# A nanobody against a Bacillaceae glutaredoxin-domain protein

We begin with an arginine. It sits in a helix of our target, a glutaredoxin domain-containing protein from Bacillaceae, with a second arginine one turn along and a stretch of hydrophobic residues and loop backbone nearby.

Here is the target: MSKKDVLIYISSNCQRNNRLLDQLDEWDINYEKKNVTENPEYMKELQGKGIFGTPVTFIDGEPILGMQKSKLKHALGIGKQSFGKN

And here is our starting nanobody: QVKLQQSGGGLVQPGGSLRLSCAASESISSDNVMGWYRQAPGNQRELVATISSGGSTNYADSVKGRFTISRDNAKNTVYLQMNNLEPGDTAVYYCNLEEPLGEFFLLLYWGQGTQVTVSS

Here is the predicted structure of the unmutated complex.
């Protein structure tokens, strides 16, 4: 019912980002992107949270590093609705 | 955490040359990419050149034939030889290191930048 707040930090020229974004698009997830290569301030945001790489997906403020499909599915409530945060 | 120590840069006349260096503070994985980006005032940070640990290179079209990227894997150091410099090459140059952590995450390190100014 309520939409998750999904924010993704990515870098340019990185196939790892593409795999993650393709998966989220396949799941029909709306998300916001922040590119750390283009905007150094976004890298400072990540470093302030103790994270030194990409891609990172924040779902309702909770980080998931890299393409961890099972963690992403669980956090997004995909498959069984019993995992939703309503 | 890995720290990138940049050196080189400065003021040079058009047609001149500079060499930039960037050394990682500690041993890094055998599978990484080092490179250079640049940012002029009012512009987005743009790719200049990259070099993989295996020696595969990539250059922006604007610098092909004038700039050469190289690396010394034993010293964890990347170099950018910049020849035939033009006023349009004026920018802050940033060293970059990308180091895989597993199949799906990329560690990113950035140097603090060094100014290159091409002016008569």
């Amino acid at each position: 019912m309520s939409k998750k707040d999904v924010l993704i930090y990515i870098s340019s020229n990185c196939q790892r980002n593409n795999r993650l974004l393709d998966q989220l698009d396949e799941w029909d997830i709306n998300y916001e992107k922040k590119n750390v290569t283009e905007n150094p301030e976004y890298m400072k945001e990540l470093q302030g949270k103790g994270i030194f790489g990409t891609p990172v997906t924040f779902i309702d403020g909770e980080p998931i590093l890299g393409m961890q499909k099972s963690k992403l599915k669980h956090a997004l409530g995909i498959g069984k609705q019993s995992f939703g945060k309503n | 955490q890995v720290k990138l120590q940049q050196s080189g840069g400065g003021l040079v006349q058009p047609g001149g040359s500079l060499r930039l260096s960037c050394a990682a503070s500690e041993s890094i994985s055998s599978d990484n990419v080092m490179g250079w980006y640049r940012q002029a005032p009012g512009n987005q940070r743009e790719l200049v050149a990259t070099i993989s640990s295996g020696g595969s290179t990539n250059y922006a079209d604007s610098v092909k034939g004038r700039f050469t990227i190289s690396r010394d894997n034993a010293k964890n150091t990347v170099y950018l030889q910049m020849n035939n410099l033009e006023p349009g090459d004026t920018a802050v140059y940033y060293c970059n290191l990308e180091e895989p952590l597993g199949e799906f995450f990329l560690l990113l390190y950035w140097g603090q930048g060094t100014q290159v100014t091409v002016s008569s």

Everything we say about binding comes from computed models of the complex and their ratings, with nothing measured. Numbering is sequential along each chain, not by an antibody scheme.

Our arginine is the target's Arg16, and its neighbour is Arg19. The binder's CDR3 loop runs from this pair along the target's Phe52–Pro55 segment, while its framework meets the target around Thr37. At each step, a script mutates the best design so far, which we call the reference. Mutated residues are always the binder's, and the partners we name for them are the target's.

## Around the arginines

Step 1 is p.Pro100Asn/p.Leu108Ser. Pro100 grazes Arg16, while Leu108 rests on Met43 and Thr54 and makes a backbone hydrogen bond with Phe52. The variant is predicted to bind more weakly. Its placement is too uncertain to read contacts from; it may miss the proline's stiffness, the leucine's hydrophobic bulk, or both.

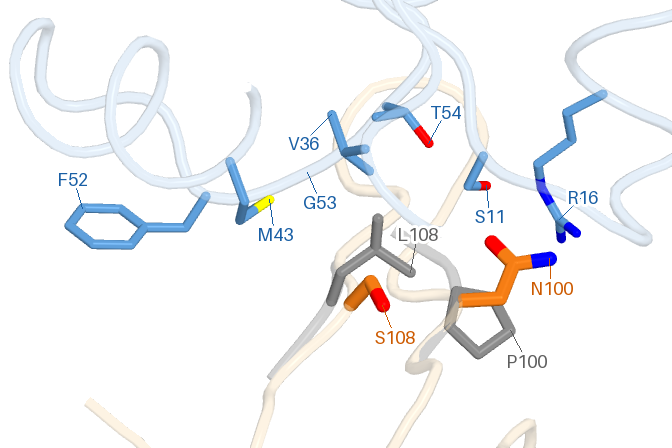
Old side chains are gray, new ones orange and target residues blue in this view of p.Pro100Asn/p.Leu108Ser, laid onto the reference pose near Arg16, Met43 and Thr54. Only one of the repeated predictions is pictured each time, with dashes for its possible hydrogen bonds; the text follows the consensus of the predictions, so the two can differ.

Step 2 brings p.Glu103Phe/p.Leu107Pro. Glu103 has a salt bridge to Arg19 and a backbone hydrogen bond to Arg16, and Leu107 brushes Phe52 and Gly53. The predicted effect is strongly negative. No reliable pose emerges. A charge pair is removed, and proline may also distort the backbone between two hydrogen-bonding residues.

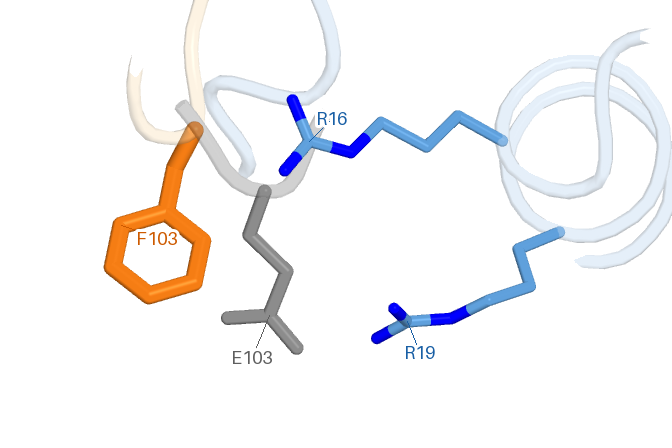
p.Glu103Phe is shown with the target's Arg16 and Arg19.

In step 3, p.Pro100Gly/p.Phe104Ile, we replace the proline at the edge of Arg16 and the ring lying on Met67. This design is predicted to bind much more weakly, and the model cannot place it. Glycine may loosen the loop, or the branched isoleucine may fit poorly.

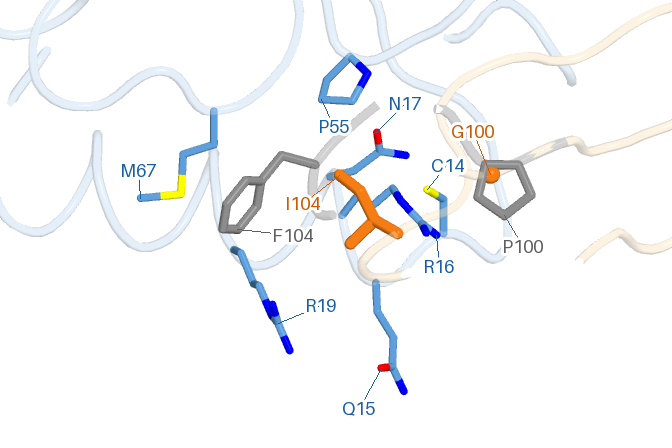
p.Pro100Gly/p.Phe104Ile is overlaid on the reference pose, near Arg16, Arg19 and Met67.

Step 4 tries p.Gly102Gln/p.Phe104Trp, where Gly102 skims Arg16 and Phe104 covers Met67. Predicted binding is essentially unchanged, so the reference stays. Gln102 finds no lasting partner, but Trp104 spans Arg16, Arg19 and Met67 and takes up a backbone hydrogen bond to Arg16. Binder Glu103 gives up its bonds to the arginines for Gln68 and the Met67 backbone, and binder Phe105 loses its bond to Arg16. Gains and losses seem to cancel.

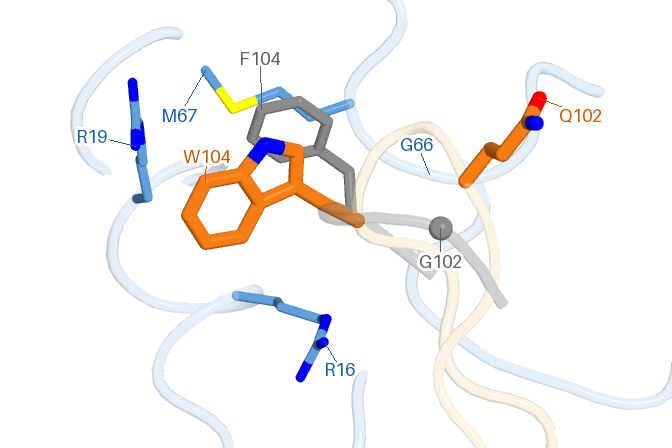
p.Gly102Gln/p.Phe104Trp appears beside the target's Arg16, Arg19 and Met67.

For step 5 we have p.Pro100Gln/p.Phe104Asp, again altering the light touch on Arg16 and the packing on Met67. The predicted effect is large and negative, with no dependable pose. An acid near two arginines is chemically reasonable, but we cannot judge it separately from the loss of proline.

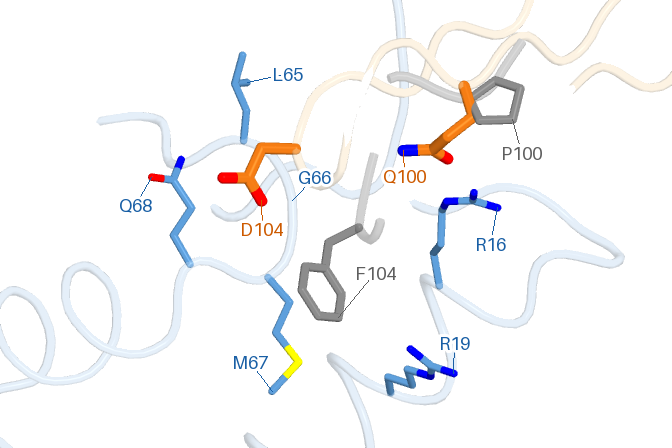
p.Pro100Gln/p.Phe104Asp is laid onto the reference pose beside Arg16, Arg19 and Met67.

## Along the Thr54 segment

Step 6 is p.Pro100Ser/p.Phe105His. Pro100 is peripheral, whereas Phe105 lies against Gly53, Thr54, Pro55, Val56 and Leu65, its backbone bonded to Arg16. The pair is predicted to bind far more weakly. There is no trustworthy pose, though a small polar ring plausibly suits this greasy patch poorly. Every proline replacement so far has also lost ground, always with a companion mutation.

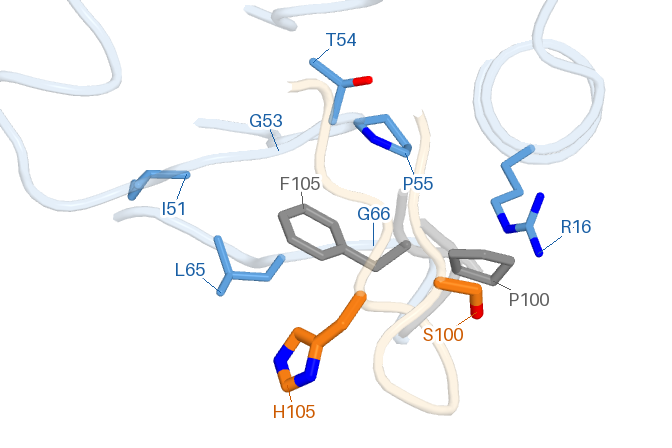
p.Pro100Ser/p.Phe105His is set on the reference pose, with Arg16, Thr54, Pro55 and Leu65 drawn.

Step 7, p.Phe105Ile/p.Leu107Val, changes that same ring and the leucine brushing Phe52 and Gly53. Again the predicted effect is strongly negative, and the binder has no settled position. Both newcomers are hydrophobic, so shape probably matters too: isoleucine lacks phenylalanine's broad, flat face.

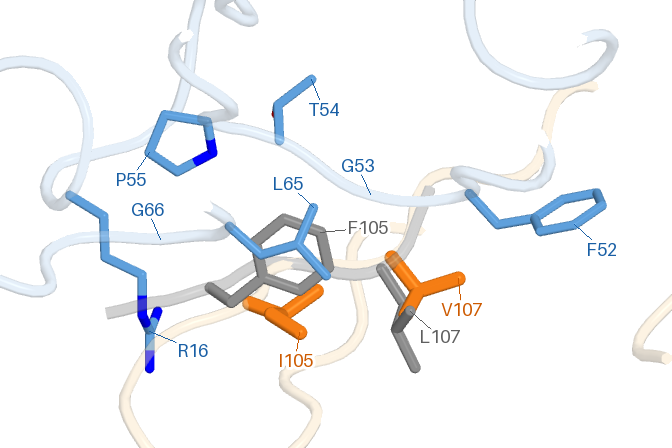
p.Phe105Ile/p.Leu107Val is shown near the target's Phe52, Thr54 and Leu65.

With p.Phe105Gly/p.Leu108Glu, step 8 replaces the ring on the Val56–Leu65 patch and the leucine on Met43 and Thr54. The result is predicted to bind more weakly. It adopts a different pose, with Gly105 just reaching Asn18 and Glu108 hydrogen-bonding to Ser11 and the Thr54 backbone. These polar contacts apparently do not repay the lost hydrophobic packing.

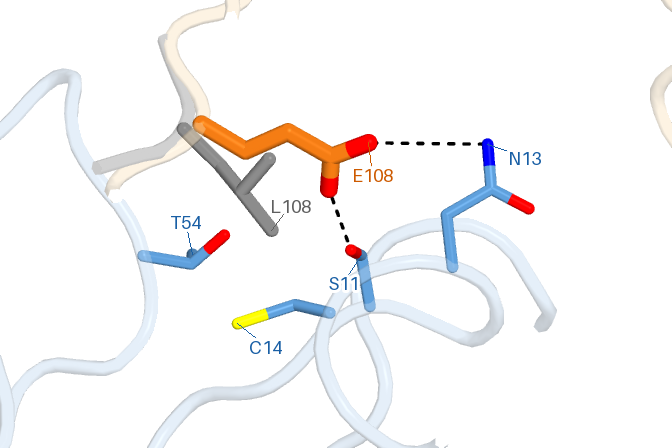
p.Leu108Glu is shown near Ser11, Asn13 and Thr54, with the old binder laid onto the new pose.

Step 9 makes p.Leu106Val/p.Leu108Asn. Leu106 leans on Cys14 and Arg16 and pairs its backbone with Thr54; Leu108 pairs with Phe52 and covers Met43. We get a strongly negative predicted effect and no credible pose. Asparagine is a poor hydrophobic substitute, and valine's branching may crowd the backbone pairing.

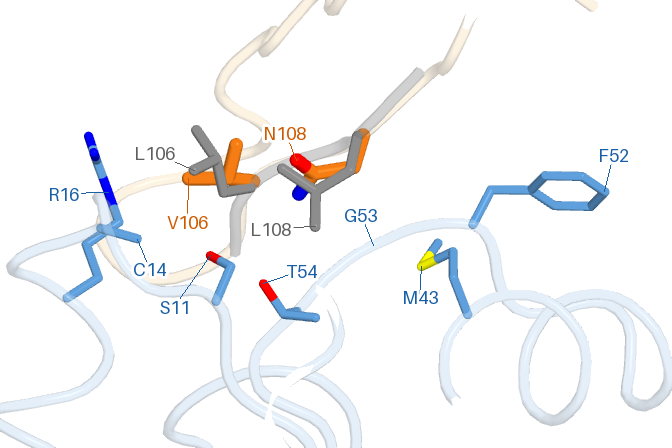
p.Leu106Val/p.Leu108Asn appears with the target's Cys14, Arg16, Met43 and Thr54.

## Between Met67 and Phe52

Step 10 combines p.Phe104Trp/p.Leu107Gln, at the ring on Met67 and the leucine skirting Phe52 and Gly53. It is predicted to bind much more weakly and cannot be placed reliably. Since Trp104 is tolerated in step 4, suspicion falls on the polar Gln107, although tryptophan has a different companion there.

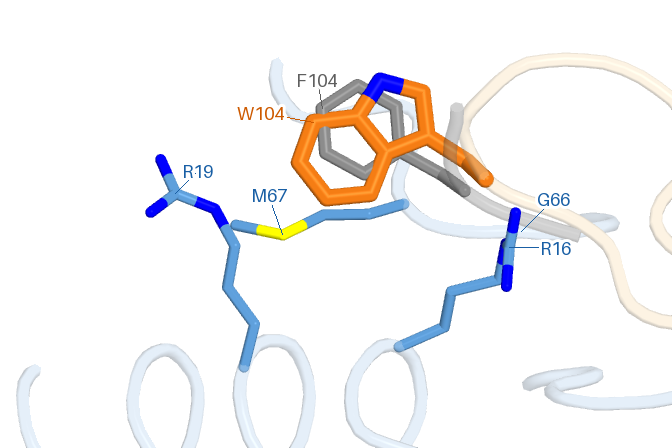
p.Phe104Trp is shown against the target's Arg16, Arg19 and Met67.

Step 11 is p.Glu103Tyr/p.Leu106Ala. Glu103 engages both arginines, and Leu106 touches Cys14 and Arg16 while bonding to Thr54. This variant is predicted to bind more tightly and becomes the reference. Tyr103 lies on Gln68 and pairs its backbone with Met67, while Ala106 keeps the Thr54 bond. Elsewhere in the binder, Glu98 gains a salt bridge to Arg16 and Phe104 reaches both arginines, though Phe105 lets go of Arg16 and Pro55. Perhaps the smaller alanine leaves Arg16 room to meet new partners, but the two mutations share the credit.

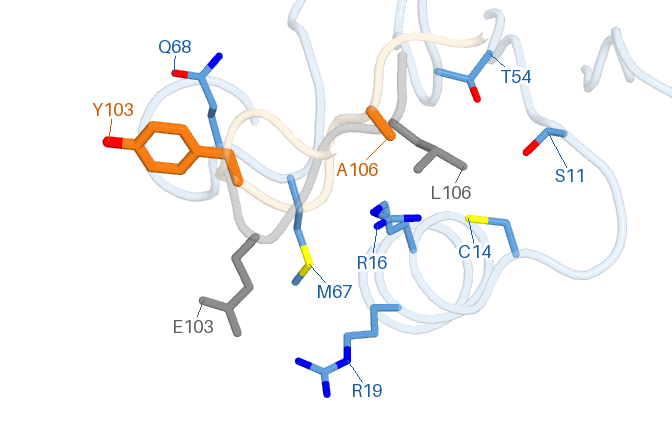
p.Glu103Tyr/p.Leu106Ala is drawn with the target's Arg16, Thr54, Met67 and Gln68.

From this reference, step 12 tries p.Leu107Ile/p.Leu108Phe. Leu107 now rests on Phe52, and Leu108 still sits on Met43 and Thr54. The predicted effect is negative. Phe108 keeps those partners and its backbone bond, and extends to Val36, Leu46, Phe52 and Gly53. Binder Glu98 picks up Ser11 and Asn13, while Ile107 only grazes the target. The contacts do not readily explain the loss; touching more is no guarantee of fitting better.

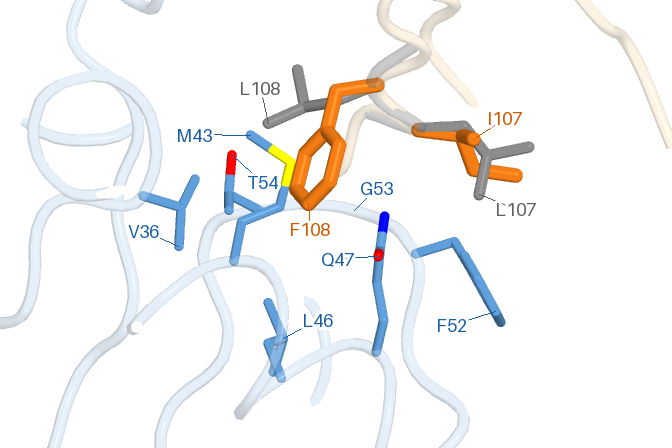
p.Leu107Ile/p.Leu108Phe is shown among the target's Val36, Met43, Leu46 and Phe52.

Step 13 pairs p.Phe104Asp/p.Leu107Ile, with Phe104 starting on Arg16, Arg19 and Met67, and Leu107 on Phe52. The design is predicted to bind more tightly, and we carry both mutations forward. Asp104 still touches Arg16 and Met67 and forms a salt bridge with Arg19, Ile107 stays on Phe52, and framework Arg45 gains a hydrogen bond to the target's Thr37 backbone. Giving Arg19 an acidic partner again is a likely benefit. Recall, though, that Asp104 fares badly in step 5, where Pro100 is missing and the neighbouring Glu103 is still acidic. Context seems to matter.

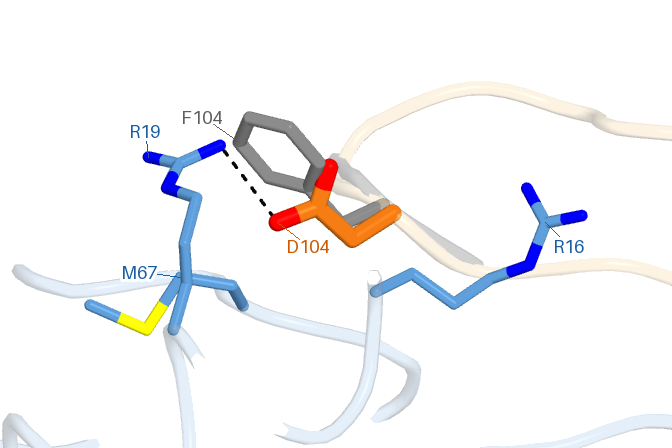
p.Phe104Asp is shown with the target's Arg16, Arg19 and Met67.

Step 14 is p.Tyr103Gly/p.Asp104Tyr. Tyr103 lies along Met67 and Gln68, and Asp104 holds the bridge to Arg19. The predicted effect is strongly negative, leaving no clear pose. Removing a packing ring and a charge pair while adding flexibility may unsettle this end of the loop.

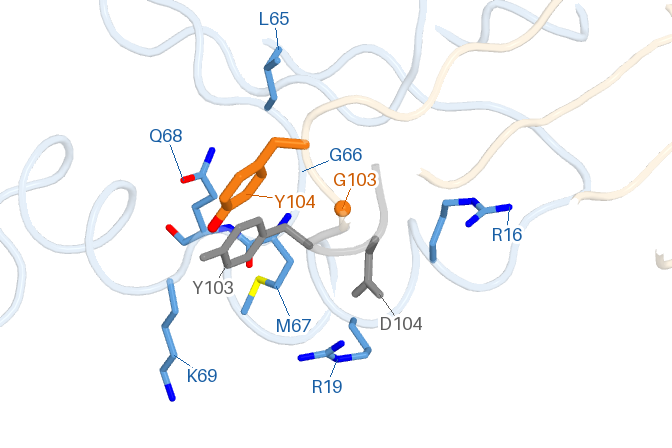
p.Tyr103Gly/p.Asp104Tyr is overlaid on the reference pose near Arg19, Met67 and Gln68.

Step 15 applies p.Phe105Gly/p.Leu108Glu to the current reference, in which Phe105 meets Ile51, Gly53, Thr54, Val56 and Leu65, and Leu108 meets Met43 and Thr54. It is predicted to bind far more weakly. Unlike step 8, it yields no convincing alternative pose, so the loop apparently still relies on this hydrophobic packing.

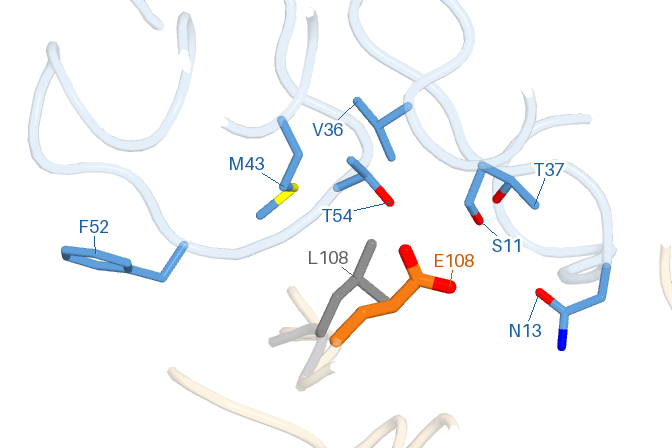
p.Leu108Glu is laid onto the reference pose beside Met43, Phe52 and Thr54.

In step 16, p.Ile107Leu/p.Leu108His, we change the residues resting on Phe52 and on Met43. The predicted effect is large and negative. The binder sits differently, with Leu107 on Leu65 and His108 on Cys14, bonded through its backbone to Thr54. Earlier references hold their pose with Leu107, which makes the polar histidine the likelier cause.

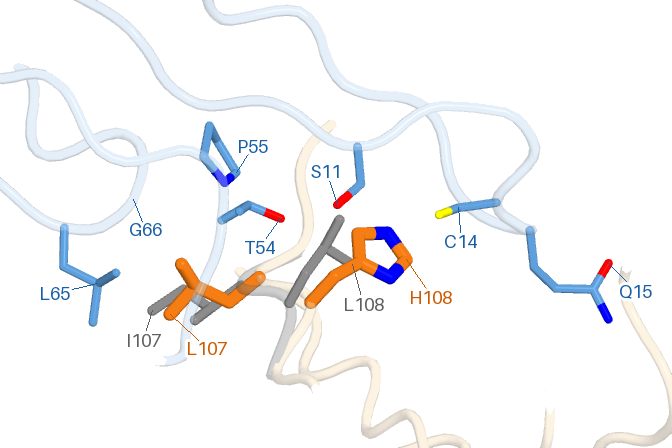
p.Ile107Leu/p.Leu108His is shown near Cys14, Thr54 and Leu65, with the old binder laid onto the new pose.

## The acids facing Arg16 and Arg19

Step 17 makes p.Asn96Gln/p.Glu98Ile. Asn96 has no consistent target partner, while Glu98 forms the salt bridge with Arg16. The variant is predicted to bind much more weakly. Neither new residue holds the target; binder Pro100 settles on Arg16, and framework Arg45 loses its bond to Thr37. The missing charge pair is the simplest explanation, though position 96 could affect loop shape.

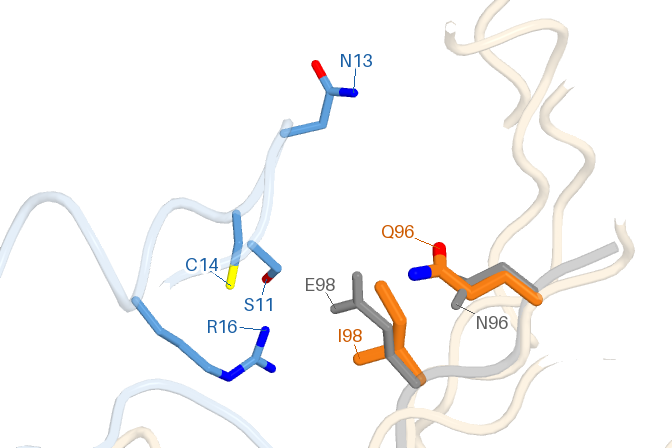
p.Asn96Gln/p.Glu98Ile appears near the target's Ser11, Asn13 and Arg16.

Step 18 brings p.Asp104Glu/p.Leu108Tyr, at the acid bridging Arg19 and the leucine on Met43 and Thr54. The predicted effect is strongly negative. Glu104 keeps the bridge, and Tyr108 keeps the Phe52 backbone bond but leaves Met43 and hydrogen-bonds to Arg16. The pose shifts: binder Phe105 regains Pro55, while framework Tyr37 and Arg45 lose their contacts with the target's Thr37 and Pro40. The bulky, polar tyrosine may be displacing the framework.

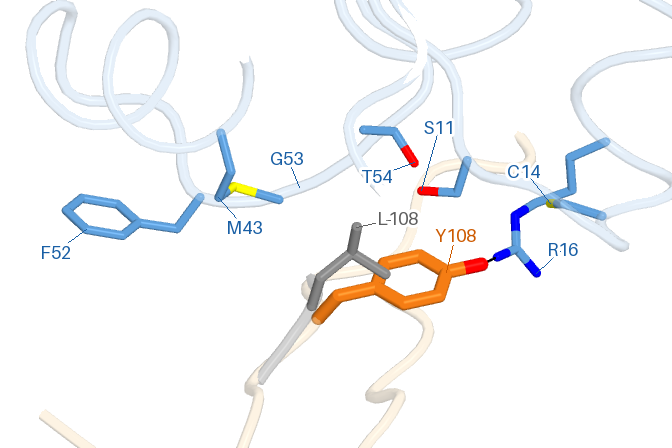
p.Leu108Tyr is shown with the target's Arg16, Met43, Phe52 and Thr54.

Step 19 is p.Glu98Gln/p.Tyr103Leu, replacing the acid paired with Arg16 and the ring on Met67 and Gln68. This design is predicted to bind far more weakly. Leu103 retains Gln68 and the Met67 backbone bond, but Gln98 only brushes Ser11 to Cys14 and Arg16, and framework Arg45 again loses its Thr37 bond. Glutamine has nearly glutamate's shape, so together with step 17 this suggests that the charge matters.

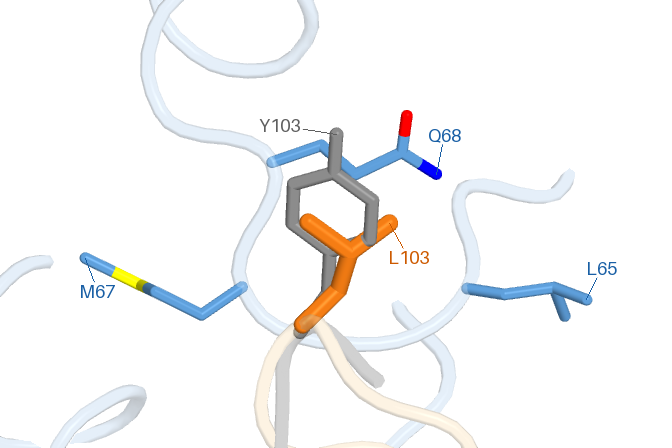
p.Tyr103Leu is drawn beside the target's Leu65, Met67 and Gln68.

## The site as a whole

Our best design comes from step 13 and carries p.Glu103Tyr/p.Phe104Asp/p.Leu106Ala/p.Leu107Ile. It is predicted to bind much more tightly than the starting nanobody, although its modelled interface is only moderately certain.

Its sequence is: QVKLQQSGGGLVQPGGSLRLSCAASESISSDNVMGWYRQAPGNQRELVATISSGGSTNYADSVKGRFTISRDNAKNTVYLQMNNLEPGDTAVYYCNLEEPLGYDFAILYWGQGTQVTVSS

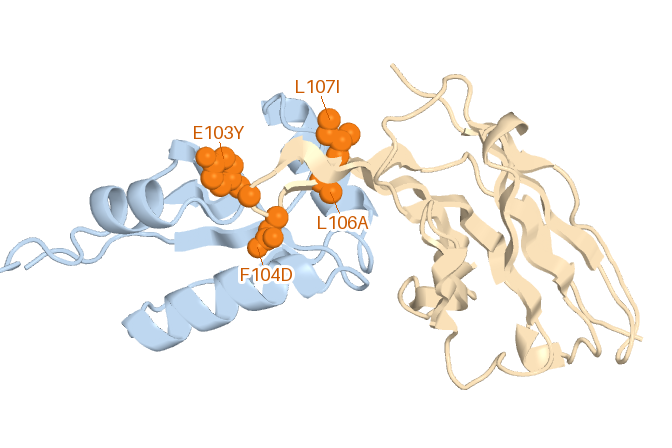
The whole final complex shows the target in pale blue and the binder in pale orange, with side chains that differ from the start as orange spheres.

So what does this target want? Every step changes two residues, so our reading of any single position is an inference. The predictions favor an acid for each target arginine, with binder Glu98 at Arg16 and Asp104 at Arg19. They favor a flat hydrophobic ring at 105 against Val56 and Leu65, and leucine at 108 against Met43.

Around these, the preferred loop has tyrosine at 103 on Met67 and Gln68, a small residue at 106, and an aliphatic one at 107 on Phe52. Its backbone pairs with the target's Met67, Thr54 and Phe52, while framework Tyr37, Gln44, Arg45 and Trp110 hold the target's Thr37–Pro40 stretch.

The predictions argue against removing the charge at 98, replacing Pro100, shrinking the ring at 105, putting proline or a polar residue at 107, and making 108 polar or aromatic.